# Designing a minibinder against an Aerococcus Fur family transcriptional regulator

Target, the Fur family regulator from Aerococcus: MGTDQFQELKASVQASGFKLTPQRQSTLQVLIEQSDQLLSAEQIYMYTREKNESIGLATVYRTLEILTSIQVVSKVMGSEGLAYYSLINRQSQHAPHHLVCIHCGRIIEINEDLLDAVEKEVEKNFHFKVTNHHLVIHGLCQDCQEGDLPYDE

Starting minibinder: MSLAEFTRLIMQEGTPQEVRDFFRMAREPEMILRRSGRFSPREIMQEMRQFAREFLEDVRDGARHRARNQ

In silico complex, binder last:
Amino acid sequence: MGTDQFQELKASVQASGFKLTPQRQSTLQVLIEQSDQLLSAEQIYMYTREKNESIGLATVYRTLEILTSIQVVSKVMGSEGLAYYSLINRQSQHAPHHLVCIHCGRIIEINEDLLDAVEKEVEKNFHFKVTNHHLVIHGLCQDCQEGDLPYDE
Amino acid sequence: MSLAEFTRLIMQEGTPQEVRDFFRMAREPEMILRRSGRFSPREIMQEMRQFAREFLEDVRDGARHRARNQ
Repeated sequence: MGTDQFQELKASVQASGFKLTPQRQSTLQVLIEQSDQLLSAEQIYMYTREKNESIGLATVYRTLEILTSIQVVSKVMGSEGLAYYSLINRQSQHAPHHLVCIHCGRIIEINEDLLDAVEKEVEKNFHFKVTNHHLVIHGLCQDCQEGDLPYDE
Repeated sequence: MSLAEFTRLIMQEGTPQEVRDFFRMAREPEMILRRSGRFSPREIMQEMRQFAREFLEDVRDGARHRARNQ
């Protein structure tokens, strides 16, 4: 199941018109191996360097932007403007949903499809075939709601 | 080729969206490299030059792909 995924995603990248260089392949492979984690670009870079010591961070970042643009990975913006990435589930038609605490930066992954009813309404009322969606909700986690900490210090 | 020359070519050859994407995307890797404390200013410049070079190559490949078949 997991290893067949590399060949399928590789074909998808190539079909989109982007070259899949050895460095880009190494980065994709890291995402597959760490598929259950939400990783920063720096973490992906460090893992990718273990496979290819010549890899640069900028090259990893470019790869992540390509993979995001073709919906192979999901990108979640953290509270400080740093992006986090995870592989979109190969059996799902949507990326996991995320809650981002704007005070402490906690990211909570929600595996339920919270937009099912919205998807059905879009298809019914706008005659639009939904193939994927991304949901990120910004707010305050329970701990930050209960504390006396100012929202924006 | 310098970062400035790569940037100029991206601005000339890229679609408006590609140009916007380049400037948006360039900020994050530069910030991350600087925050890590592991890179000198020269090494950061080298990484940003490499980023711009790869971006330009993708701009050119995309233009050729669109012209040929999509």

All structures and binding effects here come from computation, with none measured in the lab.

## Helix 2, helix 3 and the loop between them

Round 1 pairs the binder mutations R35->Y and D58->Y. R35, in helix 2, only grazes the target's E80 and L82, while D58, in helix 3, lies against target F18 and R62 and forms salt bridges with target R24 and R62. The modelled interaction gets weaker, and the variant has no reliable pose. Losing the negative charge beside those arginines is the likelier cause, though R35->Y may contribute.

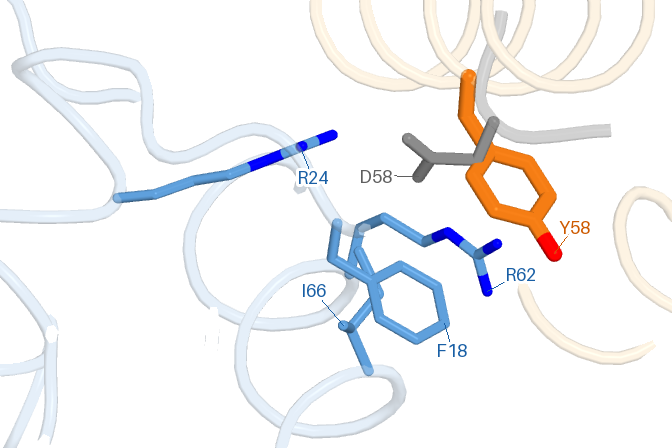
D58->Y near target F18, R24, R62 and I66, with the old side chain gray, the new one orange and target residues blue. Here and below, any dashes link polar atoms that lie close in one sampled model; some don't hold up in repeat predictions, and the text doesn't count them.

Round 2 returns to the starting design for M31->R, at a helix 2 position with no lasting target contact. Predicted binding is essentially unchanged. The arginine finds no partner either, and the loss of binder E28's hydrogen bond to target Y61 has little apparent cost.

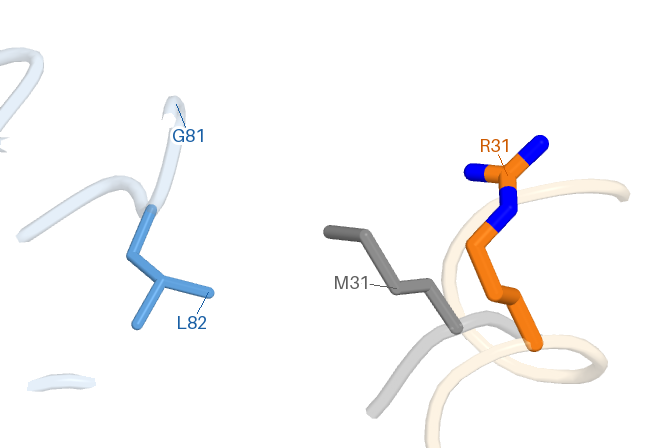
M31->R with target G81 and L82.

Round 3 tests E54->A in helix 3, where the glutamate rests on target T59 and hydrogen bonds to it. This mutation is predicted to destabilize the complex, and the binder's placement becomes uncertain. Alanine is short and cannot form that bond, which suggests that the polar contact helps position the helix.

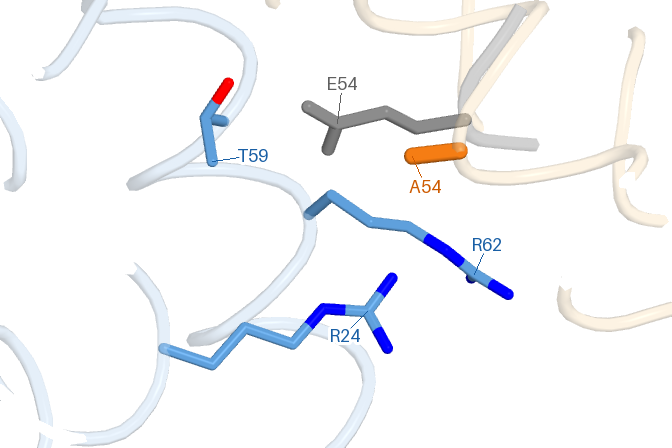
E54->A with target R24, T59 and R62.

In round 4, R38->N replaces a loop arginine that forms a salt bridge with target E42. The calculation has no real preference. Asparagine makes no steady contact, binder E28 loses its hydrogen bond to target Y61, and binder E47 stops leaning on target G56. The salt bridge seems dispensable, as exposed ones often are.

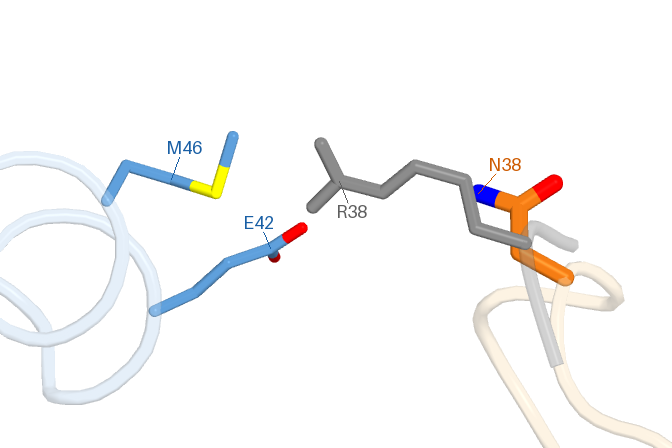
R38->N with target E42 and M46.

Round 5 reverses a charge with D61->R, in place of a helix 3 aspartate that packs and pairs with target K19. Predicted binding stays about level. The arginine lies along target G17, F18 and K19, and this broader packing may offset putting a positive charge beside the lysine.

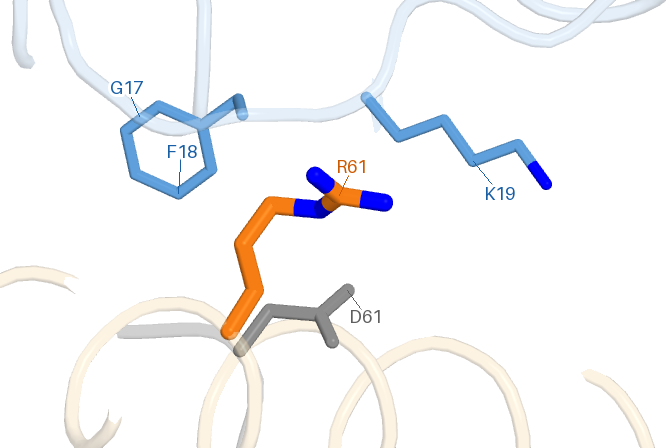
D61->R with target G17, F18 and K19.

Round 6 tries M31->Y, again replacing the methionine that has no regular partner on the target. The modelled interaction is about as strong as before. Tyrosine, like arginine, fails to engage, so this position probably lies outside the working interface.

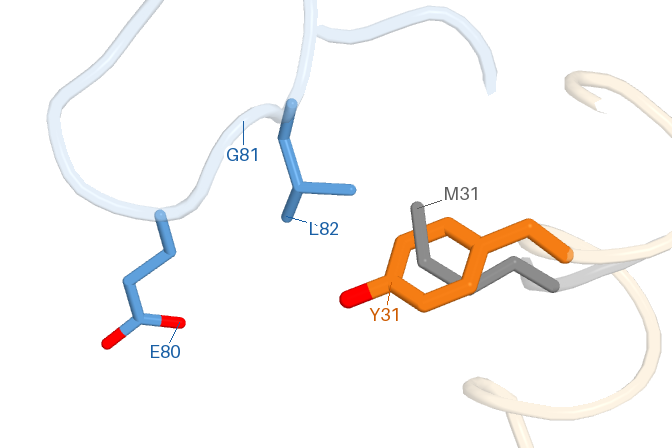
M31->Y with target E80, G81 and L82.

Round 7 makes F55->D in helix 3, where the ring packs against target R62. The calculation disfavors it and gives no dependable binding geometry. An acid beside an arginine sounds attractive, but aspartate probably cannot replace the broad surface that a ring offers, and it adds charge near the binder's own E54 and D58.

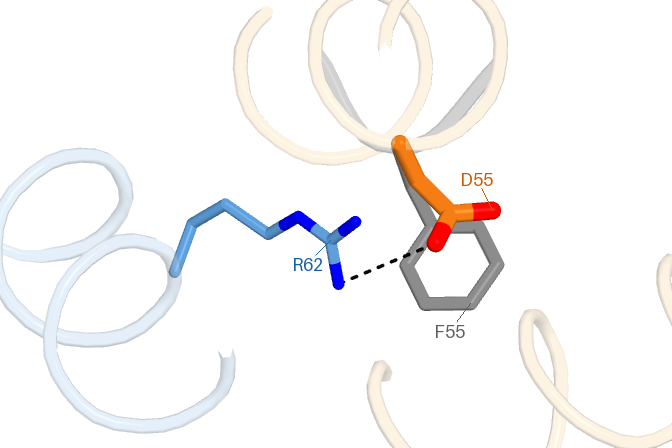
F55->D with target R62.

Round 8 combines E47->D and H65->F, both in helix 3. E47 touches target G56 and hydrogen bonds to the backbone of target L57 and A58, while H65 rests on target G17. Predicted binding hardly moves. F65 keeps the G17 contact, and the shorter D47 keeps G56 but loses the backbone bonds. Other contacts shift, perhaps in compensation: binder R24 gains a salt bridge to target E65, for example, while binder E28 loses its bridge to target K75. The starting design remains the current lead.

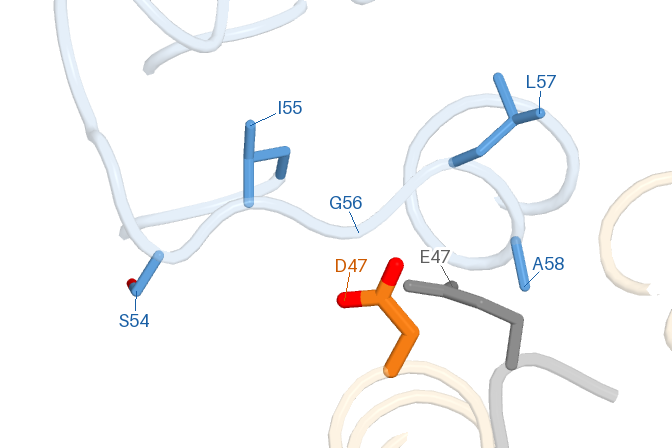
E47->D with target S54, I55, G56, L57 and A58.

## Helix 3 along the target's loop and arginines

Round 9 introduces R35->K and D58->K, replacing the arginine that brushes target E80 and L82 and the aspartate that bridges target R24 and R62. The modelled interaction gets much weaker, with no well-defined pose. The first swap is conservative, so suspicion falls on the second, which would turn attraction to the arginines into repulsion.

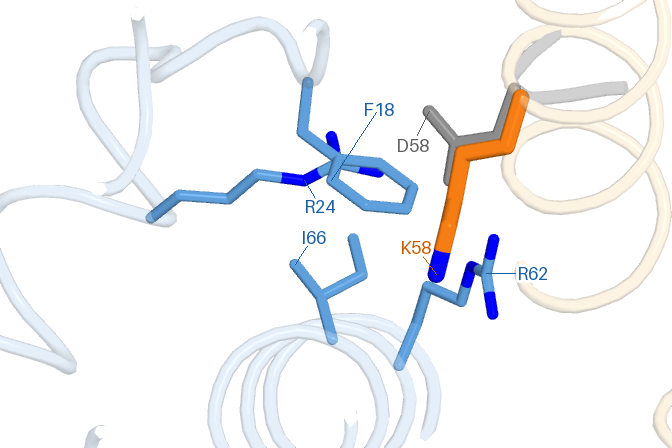
D58->K laid onto the starting pose, with target F18, R24, R62 and I66.

Round 10 brings Q12->E in helix 1 and G62->L in helix 3. Neither original residue touches the target consistently. The pair is predicted to stabilize the complex greatly, and both mutations enter the current lead. E12 still makes no steady contact, but L62 packs against target G17 and F18. Nearby, binder H65 gains a hydrogen bond to the backbone of target A15 and a contact with S16. Leucine plausibly fills empty space and steadies the helix better than glycine, although its effect is not separated from that of Q12->E.

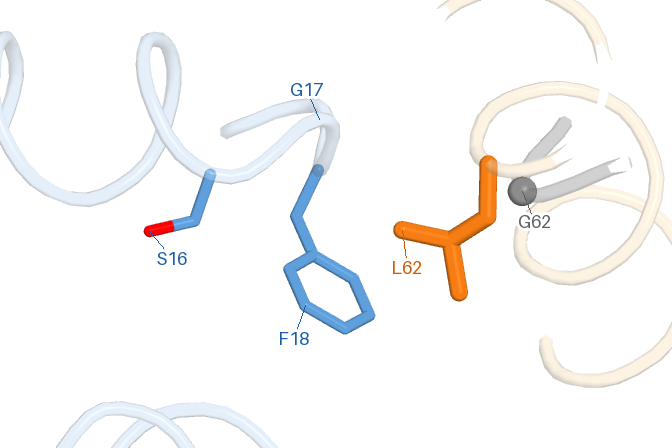
G62->L with target S16, G17 and F18.

## Helix 2 and its neighbors along the target's L57 to E65 stretch

Round 11 adds M25->Q and F55->Y to that lead. M25, in helix 2, lies against target E65, and F55 against target R62. Predicted binding is reduced. Both contacts survive, and Q25 even hydrogen bonds to target R62, but binder E28 loses its salt bridge to target K75 and binder L62 slips off target G17. These more polar side chains may shift the fit, though neither can be blamed individually.

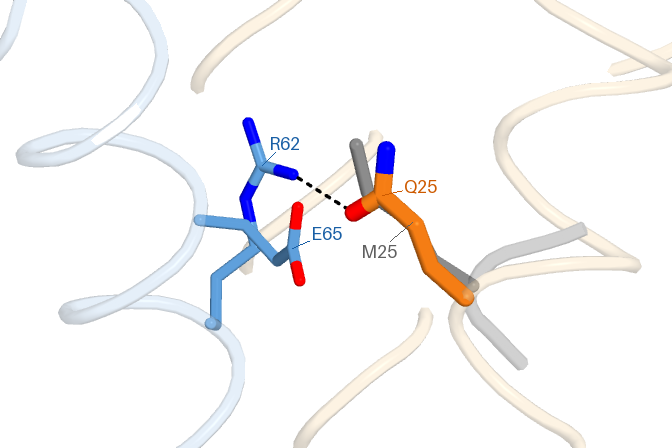
M25->Q with target R62 and E65.

Round 12 tests P29->L alone, at a helix 2 proline that packs on target Y61. The calculation strongly favors it, and it joins Q12->E and G62->L in the current lead. Leucine touches target A58 as well as Y61. Binder M25 now reaches target Y61, binder F39 meets target Y45, and binder R35 hydrogen bonds to the backbone of target E80. The larger nonpolar side chain probably fills this patch better, and removing proline may also let the helix settle closer.

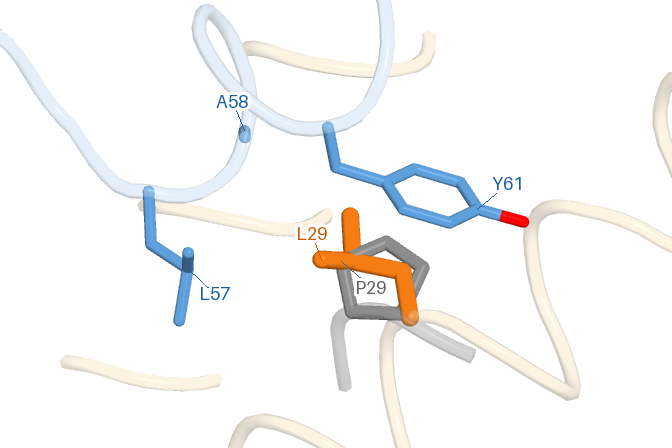
P29->L with target L57, A58 and Y61.

## The target-facing side of helix 3

Round 13 combines L33->N and D58->F. L33, in helix 2, packs against target L57, and D58 still pairs with target R24 and R62. Predicted binding is sharply reduced, and no trustworthy pose emerges. Either mutation could be responsible, since one puts a polar group at a hydrophobic contact and the other replaces salt bridges with a bulky ring.

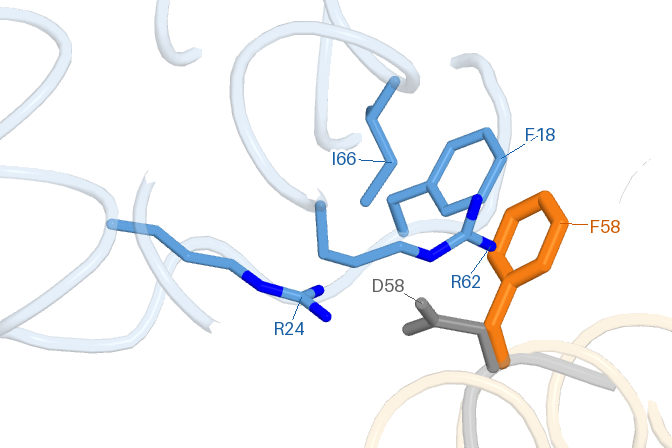
D58->F laid onto the lead's pose, with target F18, R24, R62 and I66.

In round 14, the mutations are E47->K and L62->F. E47 lies against target G56 and A58 and bonds to the backbone of L57 and A58, while L62 covers target G17 and F18. Together they are predicted to destabilize the complex severely, leaving its arrangement unresolved. Lysine cannot accept hydrogen bonds from backbone amides, and phenylalanine may crowd the loop, but their effects cannot be told apart.

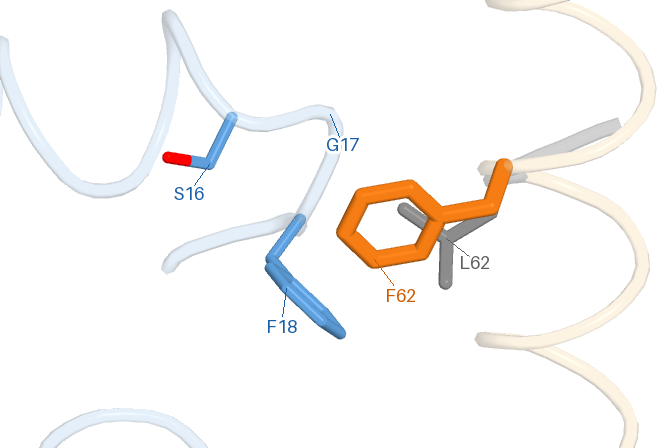
L62->F laid onto the lead's pose, with target S16, G17 and F18.

Round 15 makes the single mutation D58->S, at the aspartate between target F18, R24 and R62. The modelled interaction gets weaker. Serine still touches F18 and hydrogen bonds to R62, but the salt bridges are gone. A small polar group apparently fits here without making up for the charge.

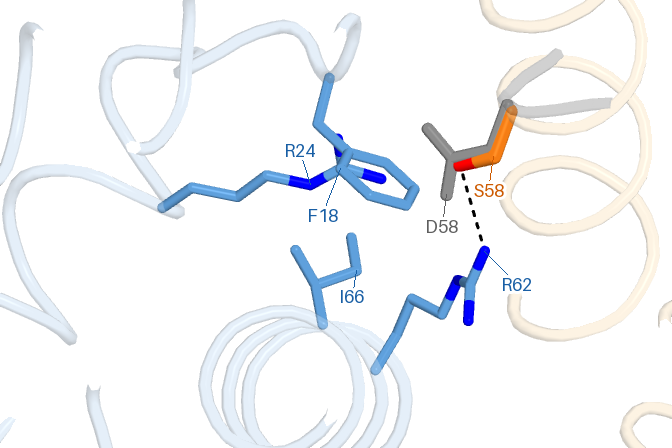
D58->S with target F18, R24, R62 and I66.

Round 16 tries D58->I, again replacing the partner of target R24 and R62. The calculation heavily disfavors it and cannot place the binder with confidence. Isoleucine offers the arginines neither charge nor a hydrogen bond, which may explain why it fares worse than serine.

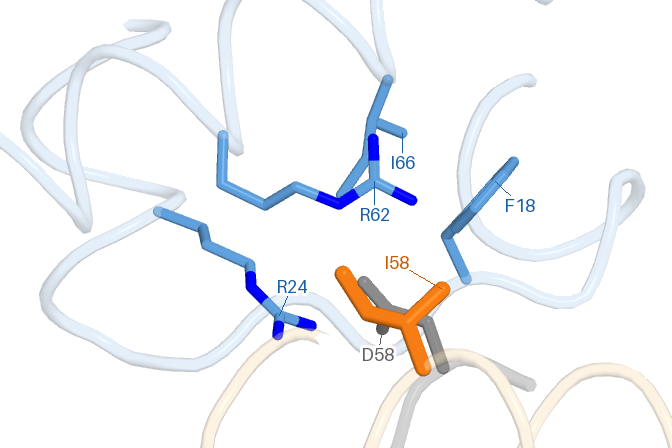
D58->I with target F18, R24, R62 and I66.

Round 17 tests F51->L, where the lead's ring packs against target Y61 and R62. Predicted binding is effectively unchanged, so the lead keeps F51. Leucine retains only the R62 contact, and binder M25 now touches that arginine too. A smaller hydrophobic side chain seems sufficient.

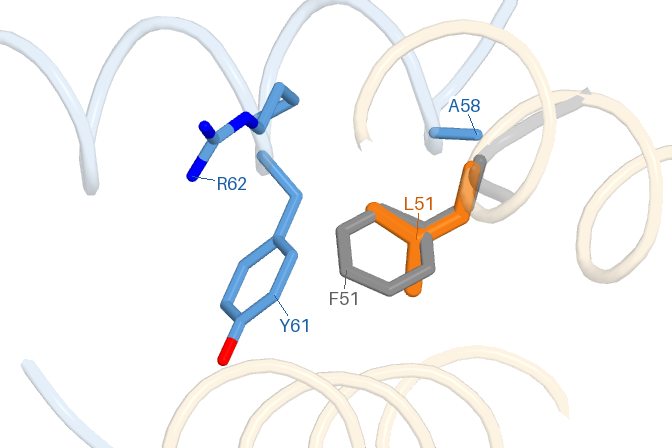
F51->L with target A58, Y61 and R62.

## The whole interface

The best design is the round 12 lead, carrying Q12->E, P29->L and G62->L. It has a confidently modelled interface and far stronger predicted binding than the start.

Final minibinder: MSLAEFTRLIMEEGTPQEVRDFFRMARELEMILRRSGRFSPREIMQEMRQFAREFLEDVRDLARHRARNQ

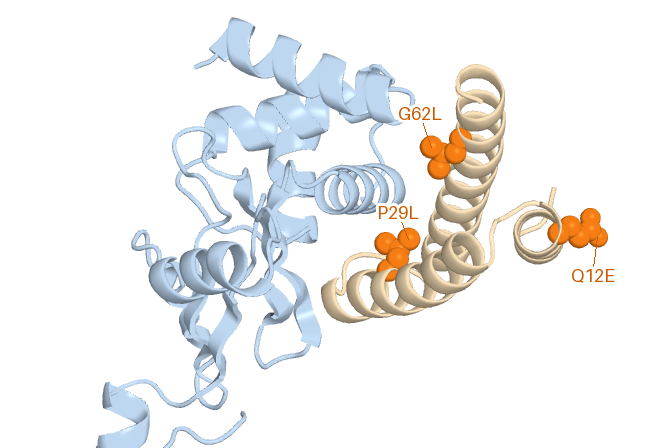
The final complex, with the target pale blue, the binder pale orange and the side chains that differ from the start as orange spheres.

Against this target, the predictions favor polar anchors on helix 3 surrounded by nonpolar packing. Binder position 58 needs an acid facing target R24 and R62, as every replacement for aspartate, alone or paired, lowers predicted binding. Position 54 prefers glutamate over alanine beside target T59, and position 55 prefers phenylalanine over aspartate against target R62.

The calculation also favors leucine at binder position 29, against target A58 and Y61. Leucine at 62, against target G17 and F18, looks useful too, though it arrives together with Q12->E. Position 51 accepts phenylalanine or leucine, and positions 31, 38 and 61 tolerate the swaps tried.

The predictions argue most firmly against a hydrophobic or positive side chain at 58. M25->Q, L33->N, E47->K, F55->Y and L62->F also deserve caution, but each is disfavored only as part of a pair.